A glutamate, set on a strand among aromatic and aliphatic side chains, stands out in this site on O-glycoside alpha-1,2-mannosyltransferase homolog 6 (omh6) from Schizosaccharomyces pombe.

The target: MYFLILFSSNAELGEVLRTMRSVEDRFNKRFHYPWTFYGMDEFTEYFMSTTSTIASGHCEYGTKGITYTNHLQFILTISYLVHWDLSQVKPLVENNRLYQQRADALAQENLSYVYSPLFHSFQDWVVRSLLYHPQLEYDYVWRIEPGLKLVCEEKKDIFSTFKDSDIVFTNHVCERKHSGIYAMEEAIEEYKILNTQGDFSNIWVYSNNYTYCKYWPFNEILSLKQIRHNQTYTNLINYLLGSGGTYYHRWTESDILSAAFGVLRARANHMESVGFFLNDDVHYCPETIPYTGRCACL

The starting binder, a nanobody: EVQLLESGGGEVQPGGSLRLSCAASGFTFSHYYISWYRQAPGKQREWVSTITSGGNTNYAESVKGRFTISRDNAKNTLYLQMSSLRAEDTAVYYCAADTLWFGELSYRSYDYWGQGTLVTVKP

Modelled complex:
């Protein structure tokens, strides 16, 4: 069963609506796949009524019982959570002073959101939700972020190109490494040592000393069925989460998942045929798609 | 246009109290998570406190029990009640609007920041 999924907030309604209009016009009006929305706060009636009006499929809102308070309380008890189920992972969190010191260091690298515990807890919550949220009992999800727009009309079912054995179907993006990414690489080398029988691959889709490429988190199809029910994936992802790296190293959801998929040689397919804009600044125009599909490339 | 305007800073003796305000405009205030940050002279900016759109609060360990964040959605205003002030609380205090809108990965990094208000705790 296939779902269109957004992790969002009430504050992002305008971008959500623009994304939904694009995806509905260029794809979903033919397929009527359901939309599922997840946020740390309860969605307002205005958010729900406005989004459901433009959807061609059923809308679900998975925020009941999940609030920002639960994630902030998680920050307040972070040393307890760092010890959760990962006996080989050393505690990385002692108190808020270490958190502030690492944020200061990361701020010198000109990163956004380094001082935002909301951002840090959201990244952690998204990854844990993909693994464990009881309302995310879907086989396959198309993860779509607010601000995404499709470039061309997609007349074929994008889900039909996703092979049953694929873990992820997306594009990649390349960024400069920050000190938090080097810390993730070190944590993964420690994991490999502790799990000596593995023939582990490279962490990233591509990397050199200064640059790394990871799977694009704003437009991807994921096999939740395979990720959730495979102890090899859940063990590594929980090892990374248990380090506290979303808080202490400003790791994002895509950093964690891309590293885990790379190291464990996840079967991936590249979304080369699907063109998109993100927030009008970033776009991908497939070379092989004819412009007769109502394309807005160039 | 998003605007955040801090006020209420000033000089105070150790153990004293101040109440900071942040007036917000240009966005639907009730839907945003709003935070206080501070920057002492010669130091990097540090997080102080956050309040969610639903009113839930969190604090840095250094201010827990002494500072109280609150919001008045009808007035689009964020507050920070500071008590038992110490010399180390001397800083410029900023309010910021956080979005869960993935700024860096989207290459639209827009933490909205105010101009700051100076708090001085005399030794």
């Amino acid at each position: 069963m296939y779902f269109l999924i957004l992790f969002s907030s009430n504050a992002e309604l305008g971008e959500v609506l623009r994304t939904m209009r694009s995806v509905e016009d260029r794809f979903n009006k033919r397929f009527h796949y359901p939309w599922t929305f997840y946020g740390m706060d309860e969605f307002t009636e205005y958010f729900m009524s406005t989004t459901s009006t433009i959807a061609s499929g059923h809308c679900e809102y998975g925020t009941k019982g999940i609030t920002y308070t639960n994630h902030l309380q998680f920050i307040l008890t972070i040393s307890y959570l760092v010890h959760w189920d990962l006996s080989q992972v050393k505690p990385l969190v002692e108190n808020n002073r270490l958190y502030q010191q690492r944020a200061d260091a990361l701020a010198q690298e000109n990163l956004s959101y380094v001082y935002s515990p909301l951002f840090h807890s959201f990244q952690d919550w998204v990854v844990r939700s993909l693994l464990y949220h009881p309302q995310l009992e879907y086989d396959y999800v198309w993860r779509i972020e607010p601000g995404l727009k499709l470039v061309c009309e997609e007349k074929k079912d994008i889900f039909s190109t996703f092979k049953d054995s694929d873990i992820v179907f997306t594009n990649h993006v390349c960024e400069r490494k920050h000190s938090g990414i080097y810390a993730m690489e070190e944590a993964i080398e420690e994991y490999k040592i502790l799990n000596t029988q593995g023939d582990f691959s490279n962490i990233w889709v591509y990397s050199n000393n200064y640059t790394y490429c990871k799977y694009w988190p704003f437009n991807e199809i994921l096999s939740l069925k395979q990720i959730r029910h495979n102890q090899t994936y859940t063990n590594l992802i929980n090892y990374l989460l248990g380090s506290g790296g979303t808080y202490y190293h400003r790791w994002t959801e895509s950093d964690i998942l891309s590293a885990a998929f790379g190291v464990l040689r996840a079967r991936a397919n590249h979304m080369e045929s699907v063109g998109f804009f993100l927030n009008d600044d970033v776009h991908y125009c497939p070379e092989t798609i004819p412009y007769t599909g109502r394309c807005a490339c160039l | 246009e998003v605007q955040l305007l801090e006020s209420g800073g000033g000089e105070v003796q150790p153990g004293g109290s101040l109440r900071l305000s942040c007036a917000a405009s240009g966005f639907t205030f009730s839907h945003y998570y709003i935070s206080w940050y501070r920057q002492a002279p010669g130091k990097q900016r540090e997080w102080v406190s956050t309040i969610t759109s639903g009113g839930n609060t969190n604090y840095a360990e250094s201010v827990k029990g002494r500072f109280t964040i609150s919001r008045d959605n009808a007035k689009n205003t964020l507050y920070l009640q500071m008590s038992s002030l110490r010399a180390e609380d001397t800083a410029v205090y900023y309010c910021a609007a956080d979005t869960l809108w993935f700024g860096e990965l989207s290459y639209r990094s827009y933490d909205y920041w105010g101009q700051g208000t100076l708090v001085t705790v005399k030794p």

That glutamate is the target's Glu145. Numbering runs sequentially along each chain, without antibody conventions. Every structure and outcome here is computed, and none has been checked by experiment.

## Position 97

Can you tell me what Ala97Arg, in the binder's CDR3, does to predicted affinity? It raises it greatly. The starting nanobody cannot be placed reliably, whereas this variant can. Yet Arg97 makes no lasting contact with the target, so contacts do not explain the gain. This becomes the parent sequence.

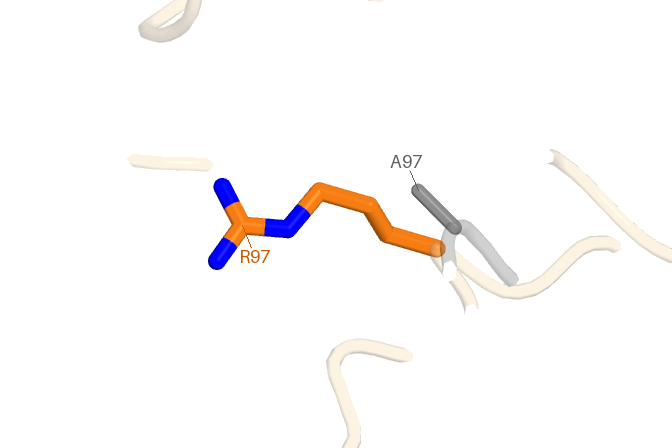
Ala97Arg, with the old side chain gray and the new orange; target residues, otherwise blue, are too distant to appear. Dashes in these pictures mark polar contacts in a single prediction; a bond that most other predictions lack is treated as absent in the text.

## Aromatics in CDR3

How would you classify Trp101Tyr + Glu104Trp: enhancing, neutral or detrimental? Neutral, by prediction. Trp101 grazes target Glu12, while Tyr101 lies against target Met40, Leu118 and Phe122. Trp104 removes a negative charge near target Glu175 and meets the target's Glu145, Trp216, Phe218, Leu278 and Val282. But the binder shifts, trading contacts elsewhere, which may cancel any benefit. The parent sequence stays.

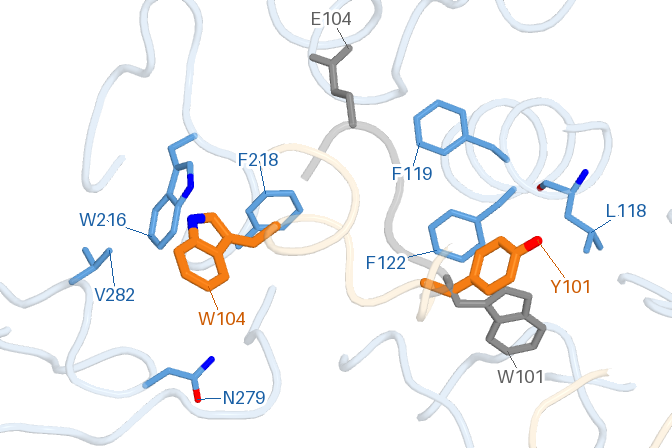
Trp101Tyr + Glu104Trp near target Leu118, Phe122, Trp216 and Phe218, with the old binder overlaid on the new pose.

## Positions 58 and 110

Gain, loss or no change from Asn58Leu + Tyr110Met? No real change is predicted, although the pose differs. Neither side chain at CDR2 position 58 holds a contact, and Met110 gives up a light touch on target Ser112 and Tyr113. Neither swap is kept.

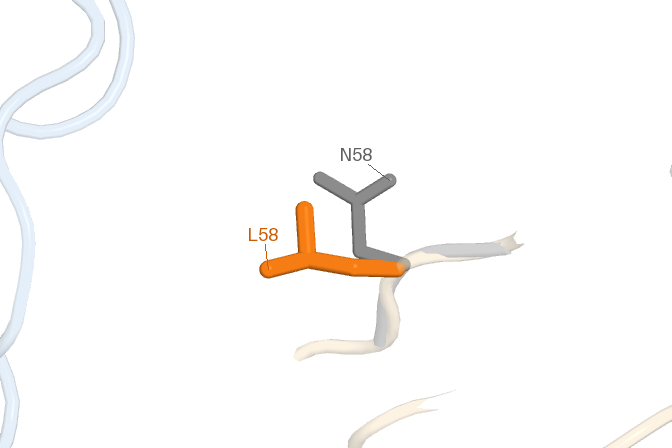
Asn58Leu, with the binders overlaid and no target residue near enough to draw.

## Positions 100 and 101

What does Leu100Pro + Trp101Tyr do to modelled affinity? It raises it. Leu100 has no steady partner, and Pro100 only brushes target Ser9. Tyr101 now hydrogen-bonds to target Glu145, a natural pairing of hydroxyl and carboxylate, and binder Glu104 settles against target Phe218. Proline may stiffen the loop helpfully, but the credit cannot be divided. Both swaps join the parent sequence.

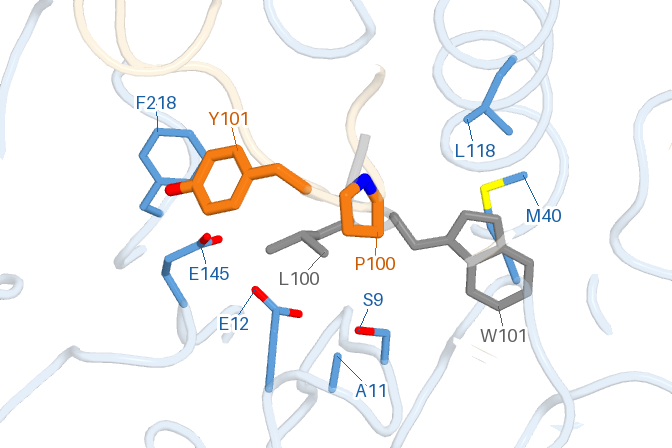
Leu100Pro + Trp101Tyr among target Ser9, Glu12, Glu145 and Phe218.

## Positions 97 and 107

Is Arg97Ala + Tyr107Trp enhancing, neutral or detrimental? Strongly detrimental in the prediction, which no longer finds a reliable placement. In the parent sequence, Arg97 merely skims target Tyr113 and Tyr107 has no stable contact, so lost contacts explain little. Both swaps are dropped.

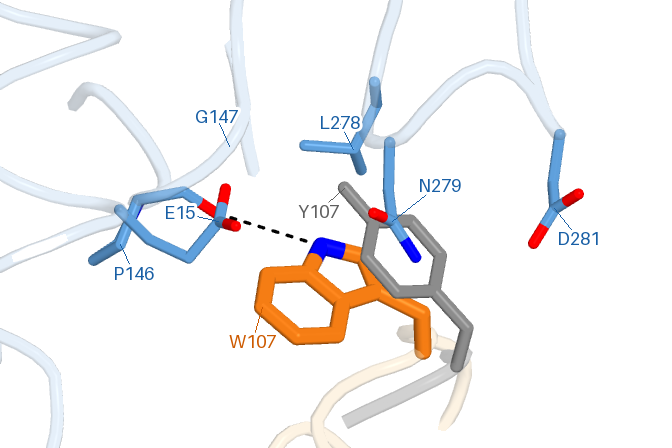
Tyr107Trp near target Glu15, Pro146, Leu278 and Asp281, with the binders overlaid.

## Positions 50 and 97

Gain, loss or no change from Thr50Trp + Arg97Ala? A large predicted loss. In CDR2, Thr50 just reaches target Leu118, whereas Trp50 presses against it and target Tyr68. However, binder Glu104 leaves target Phe218, and Ala97 holds nothing. Added bulk does not rescue this variant, and it is set aside.

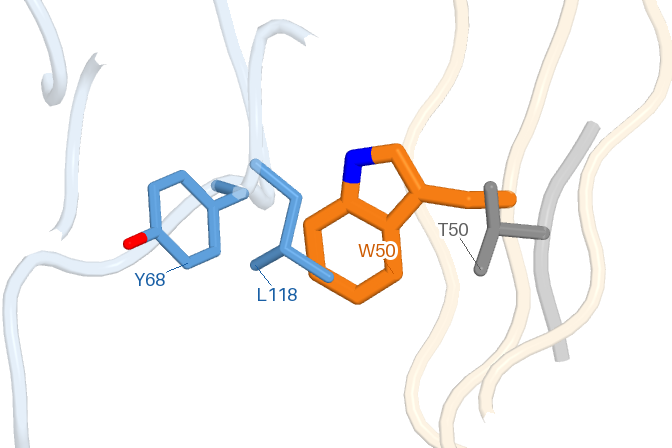
Thr50Trp beside target Tyr68 and Leu118.

## Positions 105 and 110

Can you tell me what Leu105Trp + Tyr110Phe does to expected affinity? It leaves it about unchanged. Position 105 exchanges target Phe218 for Trp216, Leu278, Asn279 and His283. Phe110 firms up a faint contact with target Ser112, and its backbone hydrogen-bonds to target Tyr113. Binder Glu104, Ser109 and Asp111 lose contacts, however, suggesting an even trade. The parent sequence stands.

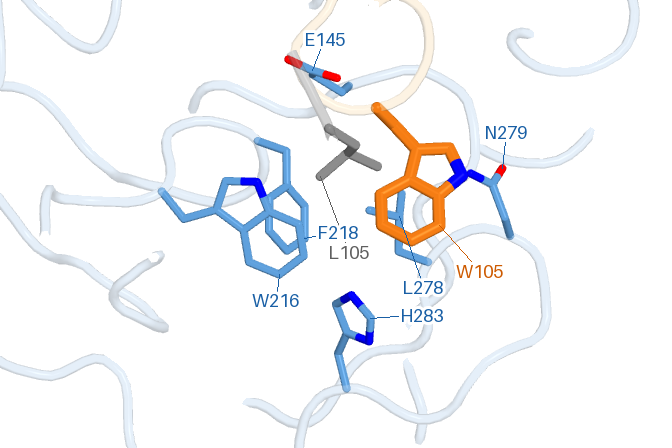
Leu105Trp among target Trp216, Phe218, Leu278, Asn279 and His283.

## Moving an arginine

How would you classify Arg97Ala + Ser106Arg? Probably detrimental, as modelled. Ser106 has no steady contact to lose, yet the variant cannot be placed with confidence. An arginine further along CDR3 preserves net charge but apparently cannot replace Arg97. Neither swap stays.

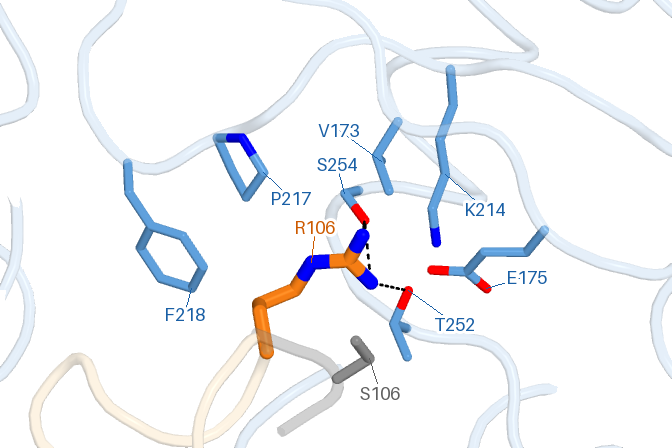
Ser106Arg near target Glu175, Lys214 and Phe218, with the binders overlaid.

## Smaller side chains

Gain, loss or no change from Arg97Ala + Ser106Gly? Probably a loss in predicted binding. Position 97 loses its slight contact with target Tyr113 and Gly106 picks one up, while binder Asp111 comes away from target Ser112. The parent sequence is retained.

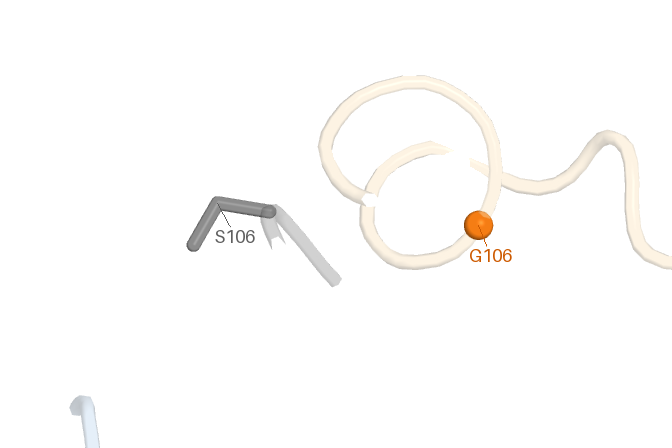
Ser106Gly, with the binders overlaid and no target residue within drawing range.

## Positions 104 and 105

What does Glu104Tyr + Leu105Lys do to computed affinity? It raises it. Glu104 rests on target Phe218 and hydrogen-bonds to target Ser254, but sits near the like charge of target Glu175. Tyr104 nestles among the target's Glu145, Trp216, Phe218 and Leu278, its backbone hydrogen-bonding to Glu145. Lys105 gives up leucine's contact with Phe218 and hovers by target Glu15, Glu145 and Asn279. A neutral ring and a positive neighbor plausibly suit this greasy, acid-rimmed patch. Both are carried forward.

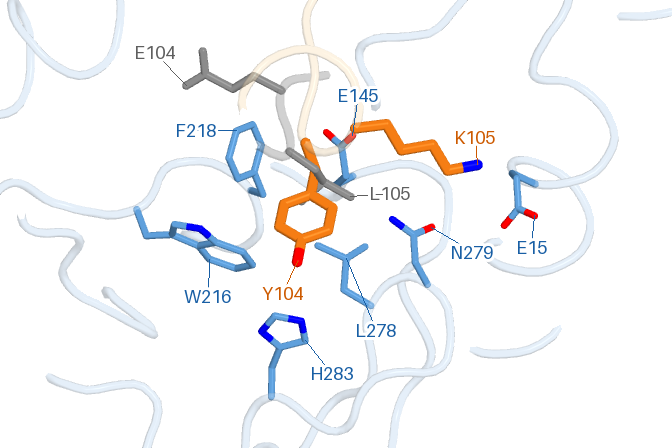
Glu104Tyr + Leu105Lys near target Glu15, Glu145, Trp216 and Phe218, with the binders overlaid.

## Positions 58, 109 and 110

Is Asn58Tyr + Ser109Gly + Tyr110Ser enhancing, neutral or detrimental? Neutral in the model. Tyr58 finds target Leu86, where asparagine has no steady partner, while positions 109 and 110 remain loosely in touch with the target's Ser112–Tyr113 loop. These swaps are not adopted.

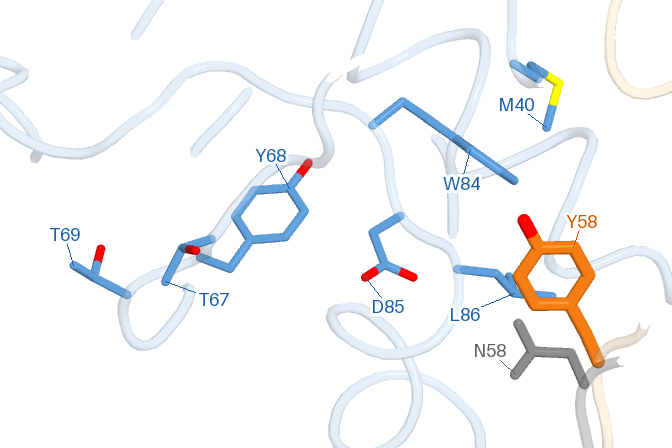
Asn58Tyr near target Tyr68, Trp84 and Leu86.

## Alanine, aspartate and leucine

Gain, loss or no change from Arg97Ala + Tyr104Asp + Lys105Leu? A large computed loss. The binder shifts, and Asp104 abandons target Glu145, Trp216 and Leu278 for a salt bridge with target Lys214 and hydrogen bonds to Thr252 and Ser254. Leu105 only grazes target Phe218, as Ala97 does target Tyr113. The new polar bonds seem unable to repay the missing ring and positive charges. The parent sequence stays.

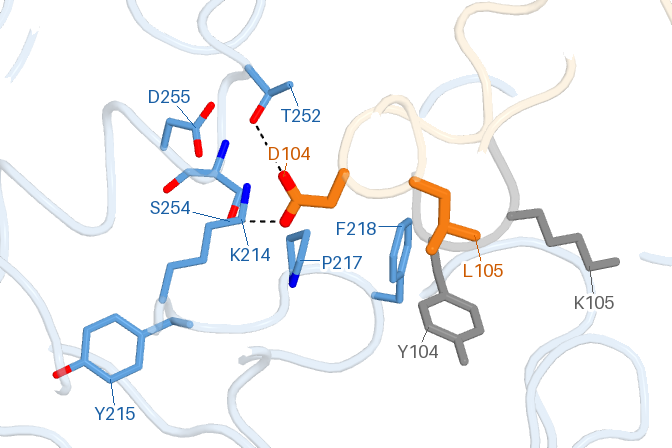
Tyr104Asp + Lys105Leu near target Lys214, Phe218, Thr252 and Ser254, with the binders overlaid.

## Alanine, glutamate and tryptophan

Can you tell me what Arg97Ala + Tyr104Glu + Lys105Trp does to predicted affinity? It lowers it sharply, leaving no trustworthy pose. Tyr104's fit against target Trp216 and Phe218 is gone, along with Lys105's charge near the target's glutamates. With Arg97 also removed, no single swap takes the blame. All are discarded.

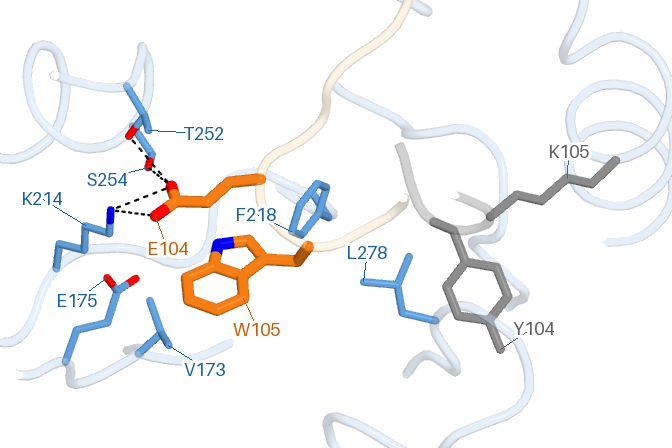
Tyr104Glu + Lys105Trp near target Glu175, Lys214, Phe218 and Leu278, with the binders overlaid.

## Valines, glycine and serine

How would you classify Thr50Val + Thr99Val + Ser109Gly + Tyr110Ser? Enhancing, by prediction. Thr99 brushes target Leu118, whereas Val99 sets its nonpolar side chain against target Tyr113. Gly109 turns a light touch into a backbone hydrogen bond with target Ser112. Positions 50 and 110 remain marginal, and binder Thr52 loses packing against target Asp41. The swaps at 109 and 110 bring no gain alongside Asn58Tyr, so one or both valines may matter. All four enter the parent sequence.

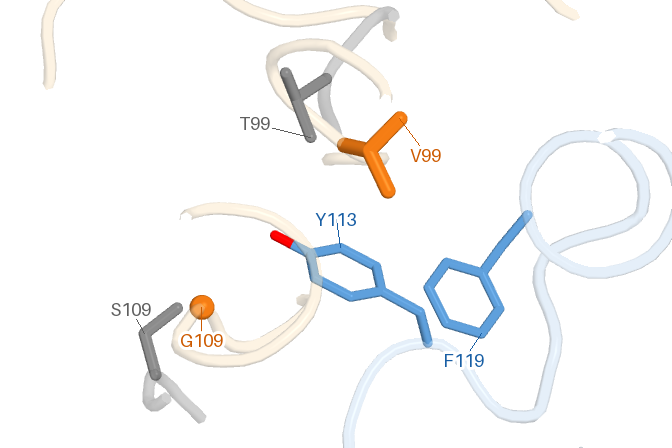
Thr99Val + Ser109Gly with target Tyr113 and Phe119.

## Positions 99 and 102

Gain, loss or no change from Val99Thr + Phe102Trp? Probably a loss, as computed. Thr99 lets go of target Tyr113. Phe102 fits against target Met40, Leu118 and Phe122; Trp102 leaves Met40 but adds Tyr113, Ser116 and Phe119. Meanwhile, binder Tyr33, Tyr37 and Tyr101 lose contacts with target Leu118, Tyr115 and Ser8 respectively, perhaps outweighing the new ones. Neither swap is kept.

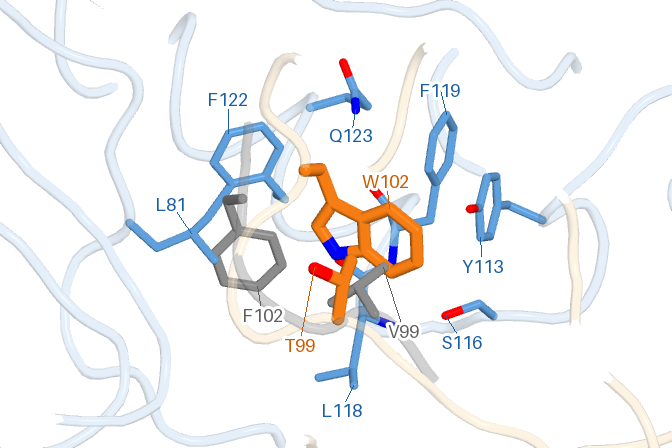
Val99Thr + Phe102Trp among target Tyr113, Leu118, Phe119 and Phe122.

## What the target wants

The best design carries Thr50Val + Ala97Arg + Thr99Val + Leu100Pro + Trp101Tyr + Glu104Tyr + Leu105Lys + Ser109Gly + Tyr110Ser. It is predicted to be far better than the start, with a moderately confident interface.

Its sequence: EVQLLESGGGEVQPGGSLRLSCAASGFTFSHYYISWYRQAPGKQREWVSVITSGGNTNYAESVKGRFTISRDNAKNTLYLQMSSLRAEDTAVYYCARDVPYFGYKSYRGSDYWGQGTLVTVKP

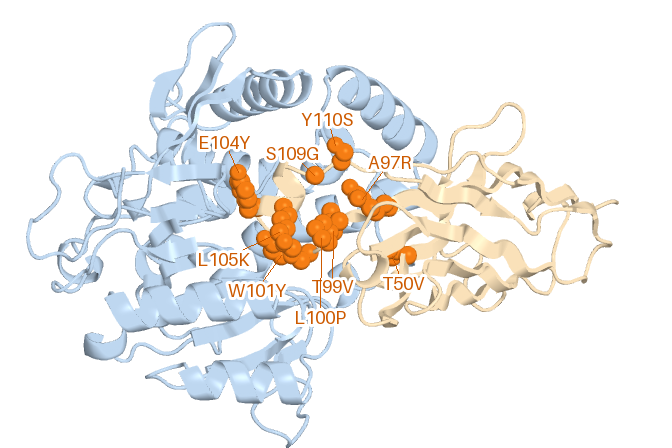
The final complex, with the target pale blue, the binder pale orange and changed side chains as orange spheres.

The predictions favor an aromatic core in CDR3: Tyr101 hydrogen-bonding to target Glu145, Phe102 against target Met40, Leu118 and Phe122, and Tyr104 on the target's Trp216–Phe218 patch. Positive side chains suit the rim, where binder Lys105 and Arg108 form salt bridges with target Glu12 and Asp281. Nonpolar Val99 and the backbone of small Gly109 hold the target's Ser112–Tyr113 loop. Framework Tyr37, Arg45 and Trp113 surround target Tyr115, while CDR2 hydrogen-bonds to target Asp41.

They also favor keeping Arg97, perhaps because it supports the shape of CDR3: every variant restoring alanine fares worse or probably worse, though always alongside other swaps. They suggest avoiding an acid at binder position 104, and distrusting bulk for its own sake, since no variant that introduces a tryptophan improves on its parent sequence.